# Mutations at the interface of a nanobody and a bacterial nucleoid-associated protein

The target was the bacterial nucleoid-associated protein A2Y83_04975, or possibly one domain of it. Its site comprised a methionine-rich helix face, a neighbouring loop and a C-terminal tail rich in glycine and aromatic residues.

Target sequence: MFNKLKQFKDMRDQAKQMQNALSKETAEGTGAWGKVKVTMDGNMEIIKLEIADEMMANKEKLADGIKDAHKDAMKRIQKIMAKKMQEMGGFGNFPWLS

Starting nanobody sequence: QVQLQESGGGLVQAGGSLRLSCAASGTSYRVLFSGWYRQAPGKEREFVATIMWADVTVYADSVKGRFTISRDNAKNTVYLQMNSLKPEDTAVYYCAVAAAPGGSFVGAVAYWGQGTQVTVSS

All structures and outcomes below were predicted by computer, and none was tested experimentally. Numbering runs sequentially along each chain, without an antibody scheme.

In the starting design, the binder's CDR2 lay along the target helix from M74 to Q86, and CDR3 reached target N43 to E45 and L97. Framework residues Y37 and F47 met the target's tail. Each design was made from, and compared with, the best so far, called the reference.

## CDR2 and the helix

The first mutation, W53T, replaced a CDR2 tryptophan that rested against target M44, M74 and Q78. It was predicted to make the nanobody bind far better, and this design became the reference. T53 hydrogen-bonded to target Q78, while binder A54 and V56 gained contact with target K75 and K79, respectively. The smaller, polar side chain probably let CDR2 settle against the helix.

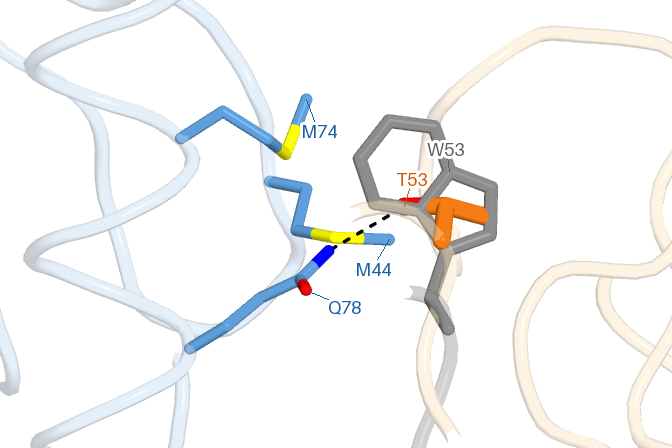
W53T beside target M44, M74 and Q78, with the old side chain gray, the new one orange and target residues blue. Dashes in these pictures mark polar contacts in a single prediction; some don't hold up in repeat predictions, and the text doesn't count them.

T53Y and V56S changed that threonine and the valine lying against target K75, Q78 and K79. The binder was now expected to bind much less readily. It could not be placed reliably on the target. Tyrosine may have restored unwelcome bulk while serine removed nonpolar surface, but their effects were not separated.

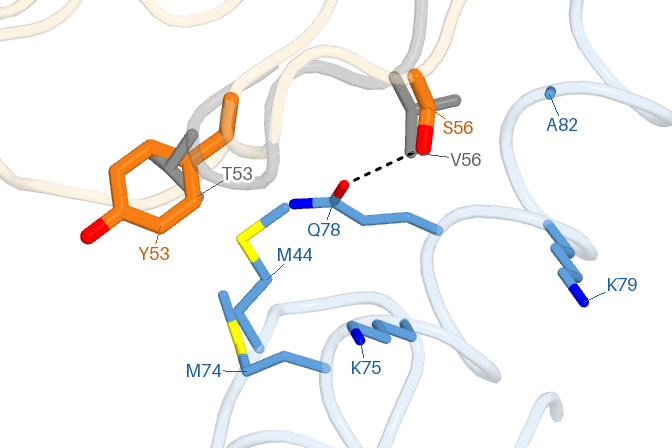
T53Y and V56S with target M44, M74, K75, Q78, K79 and A82.

## Contacts across the helix, loop and tail

F33P and A110L altered a CDR1 contact with target M81 and M85 and a CDR3 contact with target W96. Per the model, the pair probably impaired recognition. P33 made no persistent contact, and L110 lay against target L97. Losing an aromatic ring beside the methionines was a plausible cause.

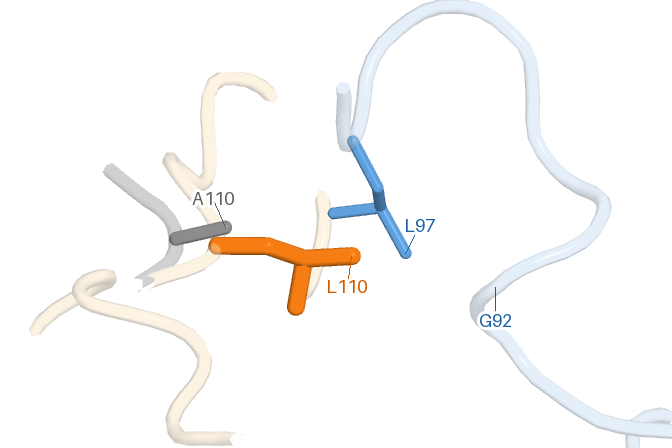
A110L near target G92 and L97, with the old binder laid onto the new pose.

A54V, V56I, A98G and V106A came together. Binder A54 and V56 had met the helix around target K75 and Q78, binder A98 had touched target W96, and V106 target E45. The set made predicted binding far worse. No dependable complex emerged, so crowding by the enlarged CDR2 residues remained only a possibility.

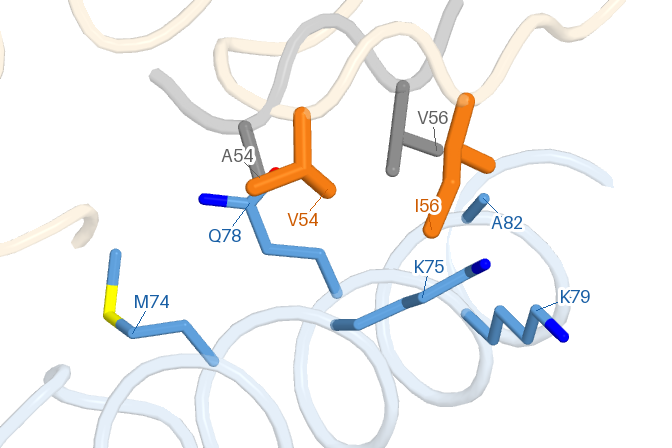
A54V and V56I with target M74, K75, Q78, K79 and A82.

V56A shortened the valine against target K75, Q78 and K79, and Y59S replaced a CDR2 tyrosine whose backbone hydrogen-bonded to target Q86. The modelled binder then bound less readily. S59 kept the backbone bond, whereas A56 reached only Q78, suggesting that lost packing on the lysines was the cost.

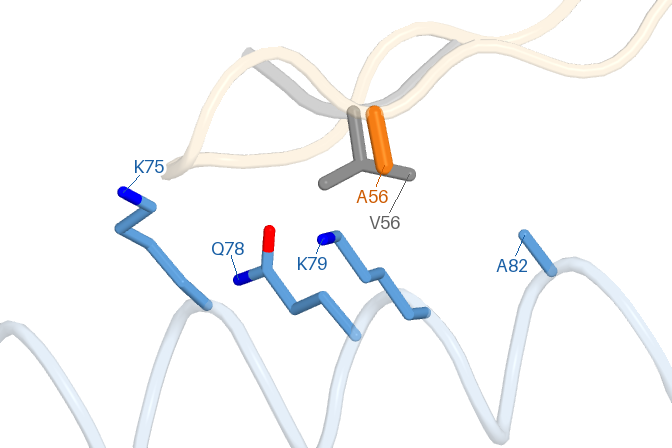
V56A beside target K75, Q78, K79 and A82.

The next design combined F33V, V58L, F105I and A110I. Binder F33 and V58 had covered the helix between target M81 and Q86, F105 had touched target N43, M81 and W96, and A110 also met W96. The prediction was that recognition probably stayed intact. All the new residues made contact, and I105 kept the backbone bond to target N43. Binder S104 gained a hydrogen bond to that residue's backbone while Y59 lost its bond to target Q86, so gains may have offset losses. The reference was kept.

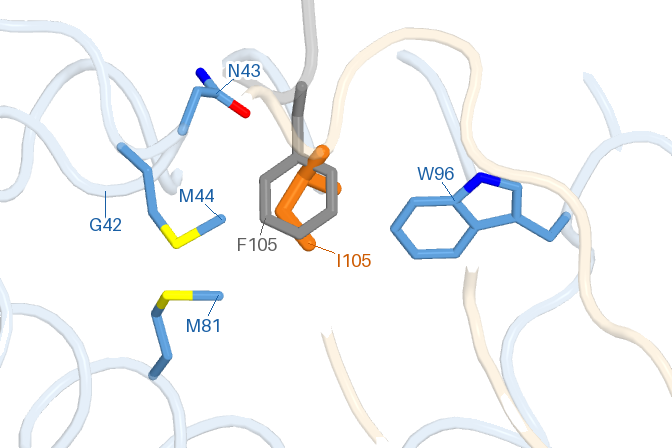
F105I among target G42, N43, M44, M81 and W96.

V58W enlarged a CDR2 valine resting on target A82, M85 and Q86, while V97F changed a CDR3 residue with no stable contact. Together they were predicted to make the nanobody bind worse. W58 exchanged target M85 for K83, and F97 found no partner. Binder F33, F47 and M52 also lost contacts, as though the added bulk had shifted the fit.

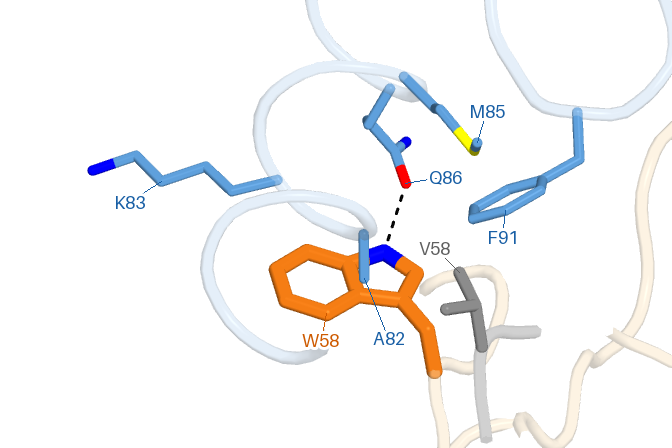
V58W with target A82, K83, M85, Q86 and F91.

L32P, V58I, A96F and A110V followed. Binder L32 had touched target M44, V58 the helix and A110 target W96, while binder A96 had no regular partner. The resulting binder was expected to engage the target less readily. P32 only grazed M44, I58 met target A82 and F91, and both F96 and V110 met target L97. The hydrogen bond to target Q86 also disappeared, but no single mutation could be blamed.

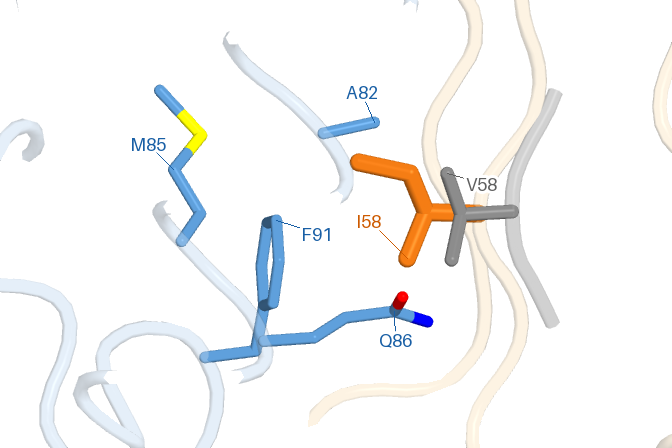
V58I beside target A82, M85, Q86 and F91.

## CDR3 around the tail tryptophan

A110F alone replaced the alanine against target W96. According to the model, it probably left recognition intact, and it was not retained. The ring lay against target L97 instead, apparently trading one hydrophobic contact for another.

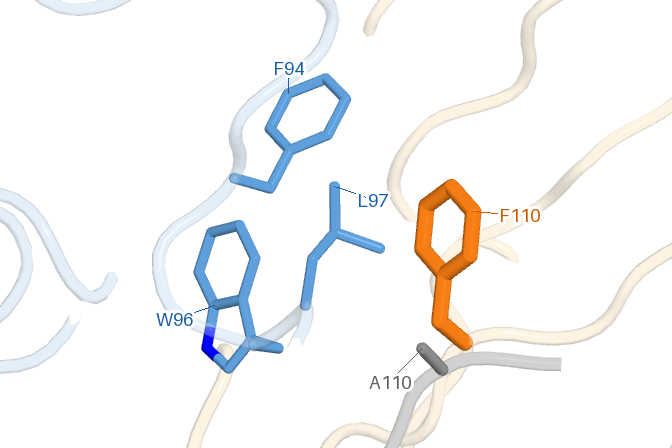
A110F near target F94, W96 and L97.

A108S added a hydroxyl to a CDR3 residue that had no lasting contact. The nanobody was predicted to bind about as before, and the reference stood. S108 hydrogen-bonded to target W96, but such a bond may gain little when it merely replaces bonds to water.

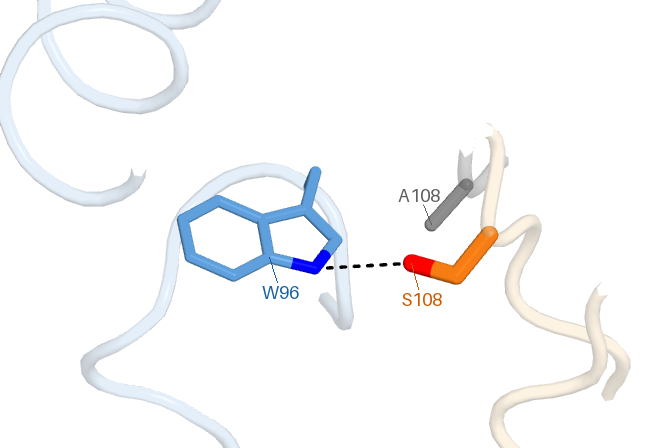
A108S next to target W96.

Y59S was then paired with F105L. Binder Y59 had bonded through its backbone to target Q86, and F105 had touched target N43, M81 and W96. The binder now bound more readily in the model, and both mutations were carried forward. The backbone bonds to Q86 and N43 persisted, L105 exchanged target M81 for M44, and binder W112 reached target G92. Leucine may have fitted the target loop more closely, although neither mutation was tested alone.

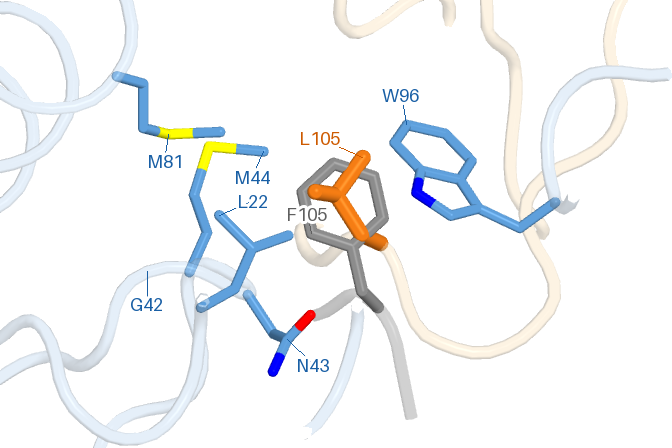
F105L among target L22, G42, N43, M44, M81 and W96.

## The helix face and the end of the tail

V56D put a carboxylate where valine had rested on target K75, Q78 and K79. Per the model, it probably impaired recognition severely, and no trustworthy pose was found. Although nearby lysines might seem to invite an acid, this position probably faced their hydrocarbon stems, where shielding a charge from water is costly.

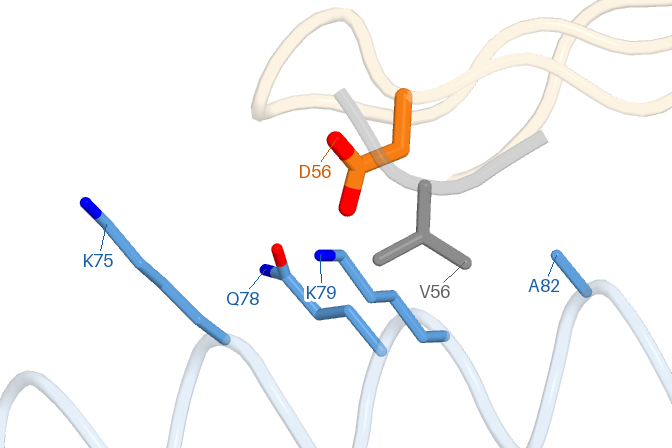
V56D with target K75, Q78, K79 and A82.

M52F, S59F, V109L and A110F spanned CDR2 and CDR3. Binder M52 had lain against target Q78, M81, A82 and M85, and V109 had brushed target W96. The backbones of S59 and A110 had bonded to target Q86 and L97, respectively. The combination was predicted to make the nanobody bind better and became the reference.

F52 kept the same helix partners, and both backbone bonds survived. F110 lay across target F94, P95 and W96, binder L109 and Y111 met target L97, and binder A96 met target W96, though binder F33 and Y37 lost some contacts. Broader hydrophobic coverage of the tail was a likely benefit. Since A110F alone had been neutral on an earlier reference, the credit went to the set.

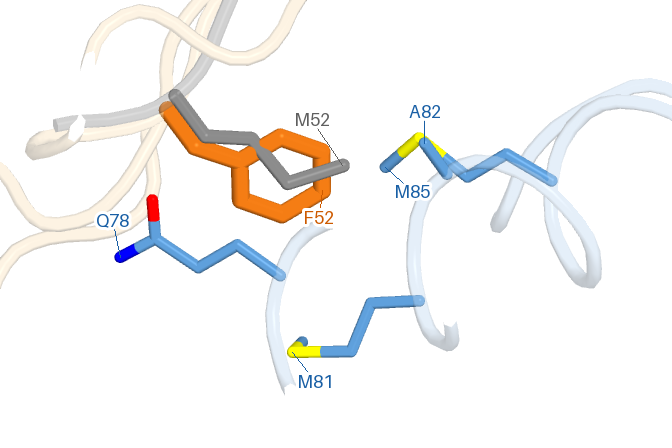
M52F against target Q78, M81, A82 and M85.

A54I enlarged an alanine that touched target K75 and bonded through its backbone to target Q78. The binder was then expected to bind less readily. I54 kept both interactions and added packing against target M74 and Q78, while binder F33 shifted from target F91 to F94. These contacts did not explain the decline.

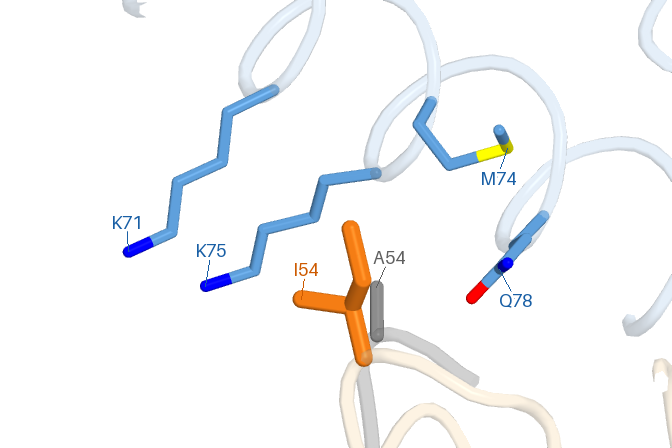
A54I beside target K71, M74, K75 and Q78.

## CDR3 and the target loop

S104F replaced a serine that lay against target M44 and E45 and hydrogen-bonded to E45. The model indicated that it probably impaired recognition greatly. F104 touched the same residues without the bond, and binder L105 and V106 lost contact with M44 and E45, respectively. A small hydroxyl side chain apparently suited the glutamate much better than a bulky nonpolar ring.

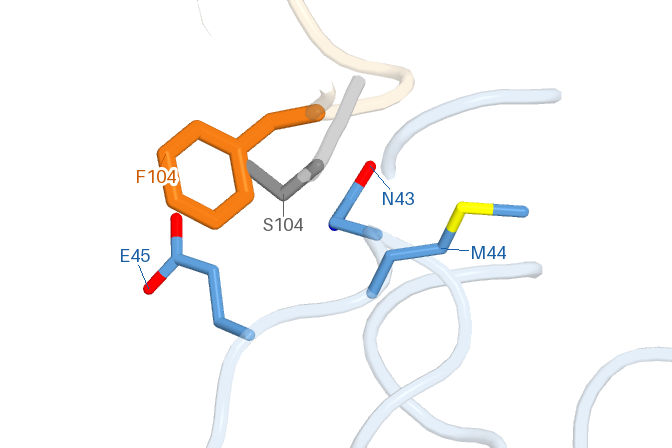
S104F with target N43, M44 and E45.

V97P changed a residue at the base of CDR3 that only skimmed target W96. It made computed binding far worse. P97 had no consistent contact, so the interface offered little explanation. Proline lacks a backbone amide hydrogen and may have disturbed the strand supporting CDR3.

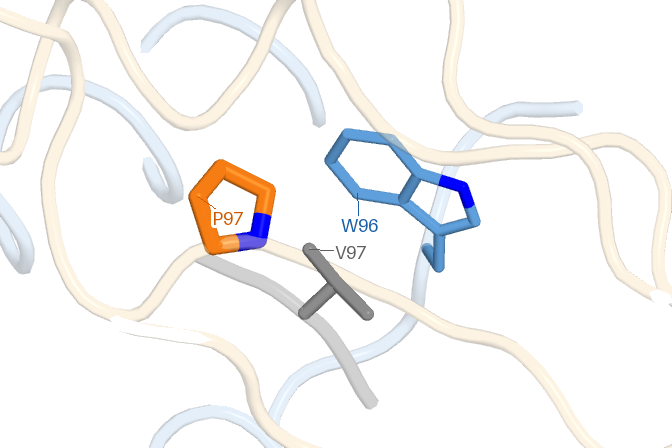
V97P near target W96.

S104F was also combined with G107H, changing both the serine bonded to target E45 and a glycine in marginal contact with target Q19. This binder was predicted to bind less readily than the reference. F104 touched target N43 and E45 without a hydrogen bond, H107 scarcely reached Q19, and binder L105 lost its backbone bond to N43. Poorer anchoring on the loop was again a likely cause, though the contacts did not show why the decline was milder than with S104F alone.

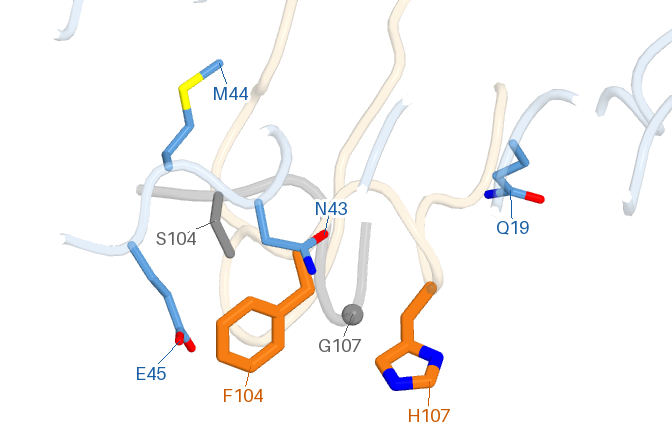
S104F and G107H with target Q19, N43, M44 and E45.

## Residues facing the helix methionines

F33I replaced the ring against target M85 and F91, and A54G removed the methyl group near target K75. Per the model, the pair probably harmed recognition severely. I33 retained only F91, G54 kept just its backbone bond to target Q78, and binder W112 lost a backbone bond to target L97. Reduced packing on the helix, perhaps with a more flexible CDR2, could account for this.

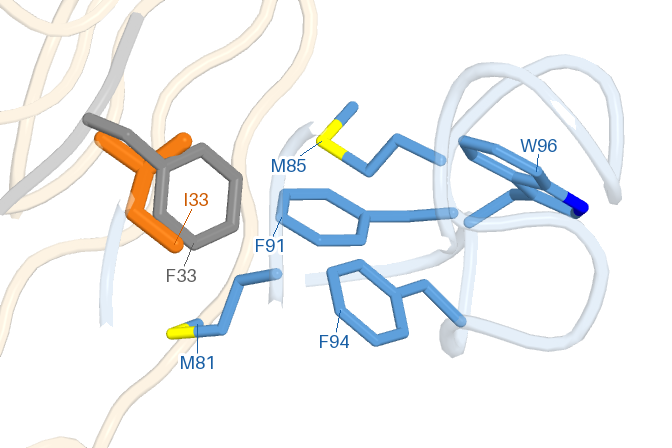
F33I among target M81, M85, F91, F94 and W96.

F52K and V106I changed the ring lying on target Q78, M81, A82 and M85 and the valine beside target E45. They were predicted to make the nanobody bind far worse, and its position on the target became uncertain. A charge on the methionine-rich patch seemed the likelier cause, although it was not isolated.

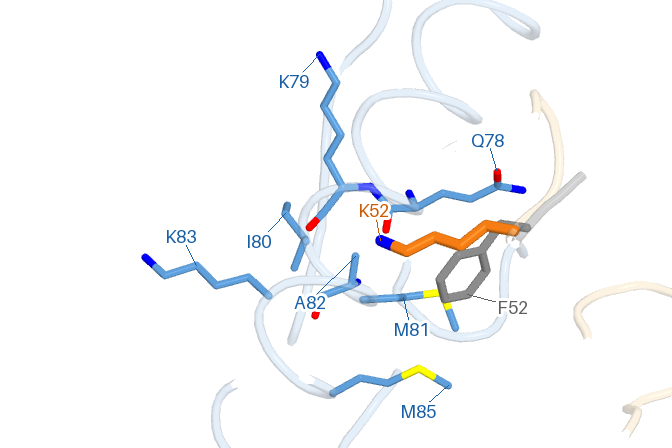
F52K with target Q78, M81, A82, M85 and their neighbours, the variant laid onto the earlier design's pose.

## The whole interface

The best design carried M52F, W53T, Y59F, F105L, V109L and A110F, and was predicted to bind far better than the start, with a confidently modelled interface.

Final nanobody sequence: QVQLQESGGGLVQAGGSLRLSCAASGTSYRVLFSGWYRQAPGKEREFVATIFTADVTVFADSVKGRFTISRDNAKNTVYLQMNSLKPEDTAVYYCAVAAAPGGSLVGALFYWGQGTQVTVSS

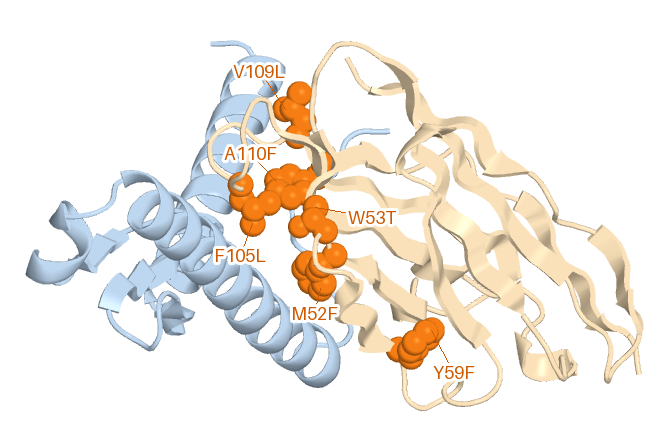
The final complex, with the target pale blue, the binder pale orange and side chains that differ from the start as orange spheres.

Along the helix, the predictions favored a compact CDR2 beside a hydrophobic centre. The clearest single gain came from threonine at binder position 53, small and able to hydrogen-bond to target Q78. Alanine at 54 and valine at 56 fared best among the residues tried. Binder F33, F47, F52 and V58 supplied nonpolar surface around target M85, while position 59 bonded to target Q86 through its backbone and accepted quite different side chains.

At the target loop, the predictions favored serine at binder position 104, bonded to target E45, and a hydrophobic residue at 105 with its backbone paired to target N43. Along the tail, they favored leucine at 109 and phenylalanine at 110 over target F94 to L97, though only as part of a combined change.

They argued against charge at binder positions 52 and 56, large aromatics at 53, 58 and 104, and proline at 32, 33 and 97. Of these, the effects at 53, 56, 97 and 104 were seen with single mutations, and the rest were inferred from combinations. An added contact or hydrogen bond was not in itself enough to improve predicted binding.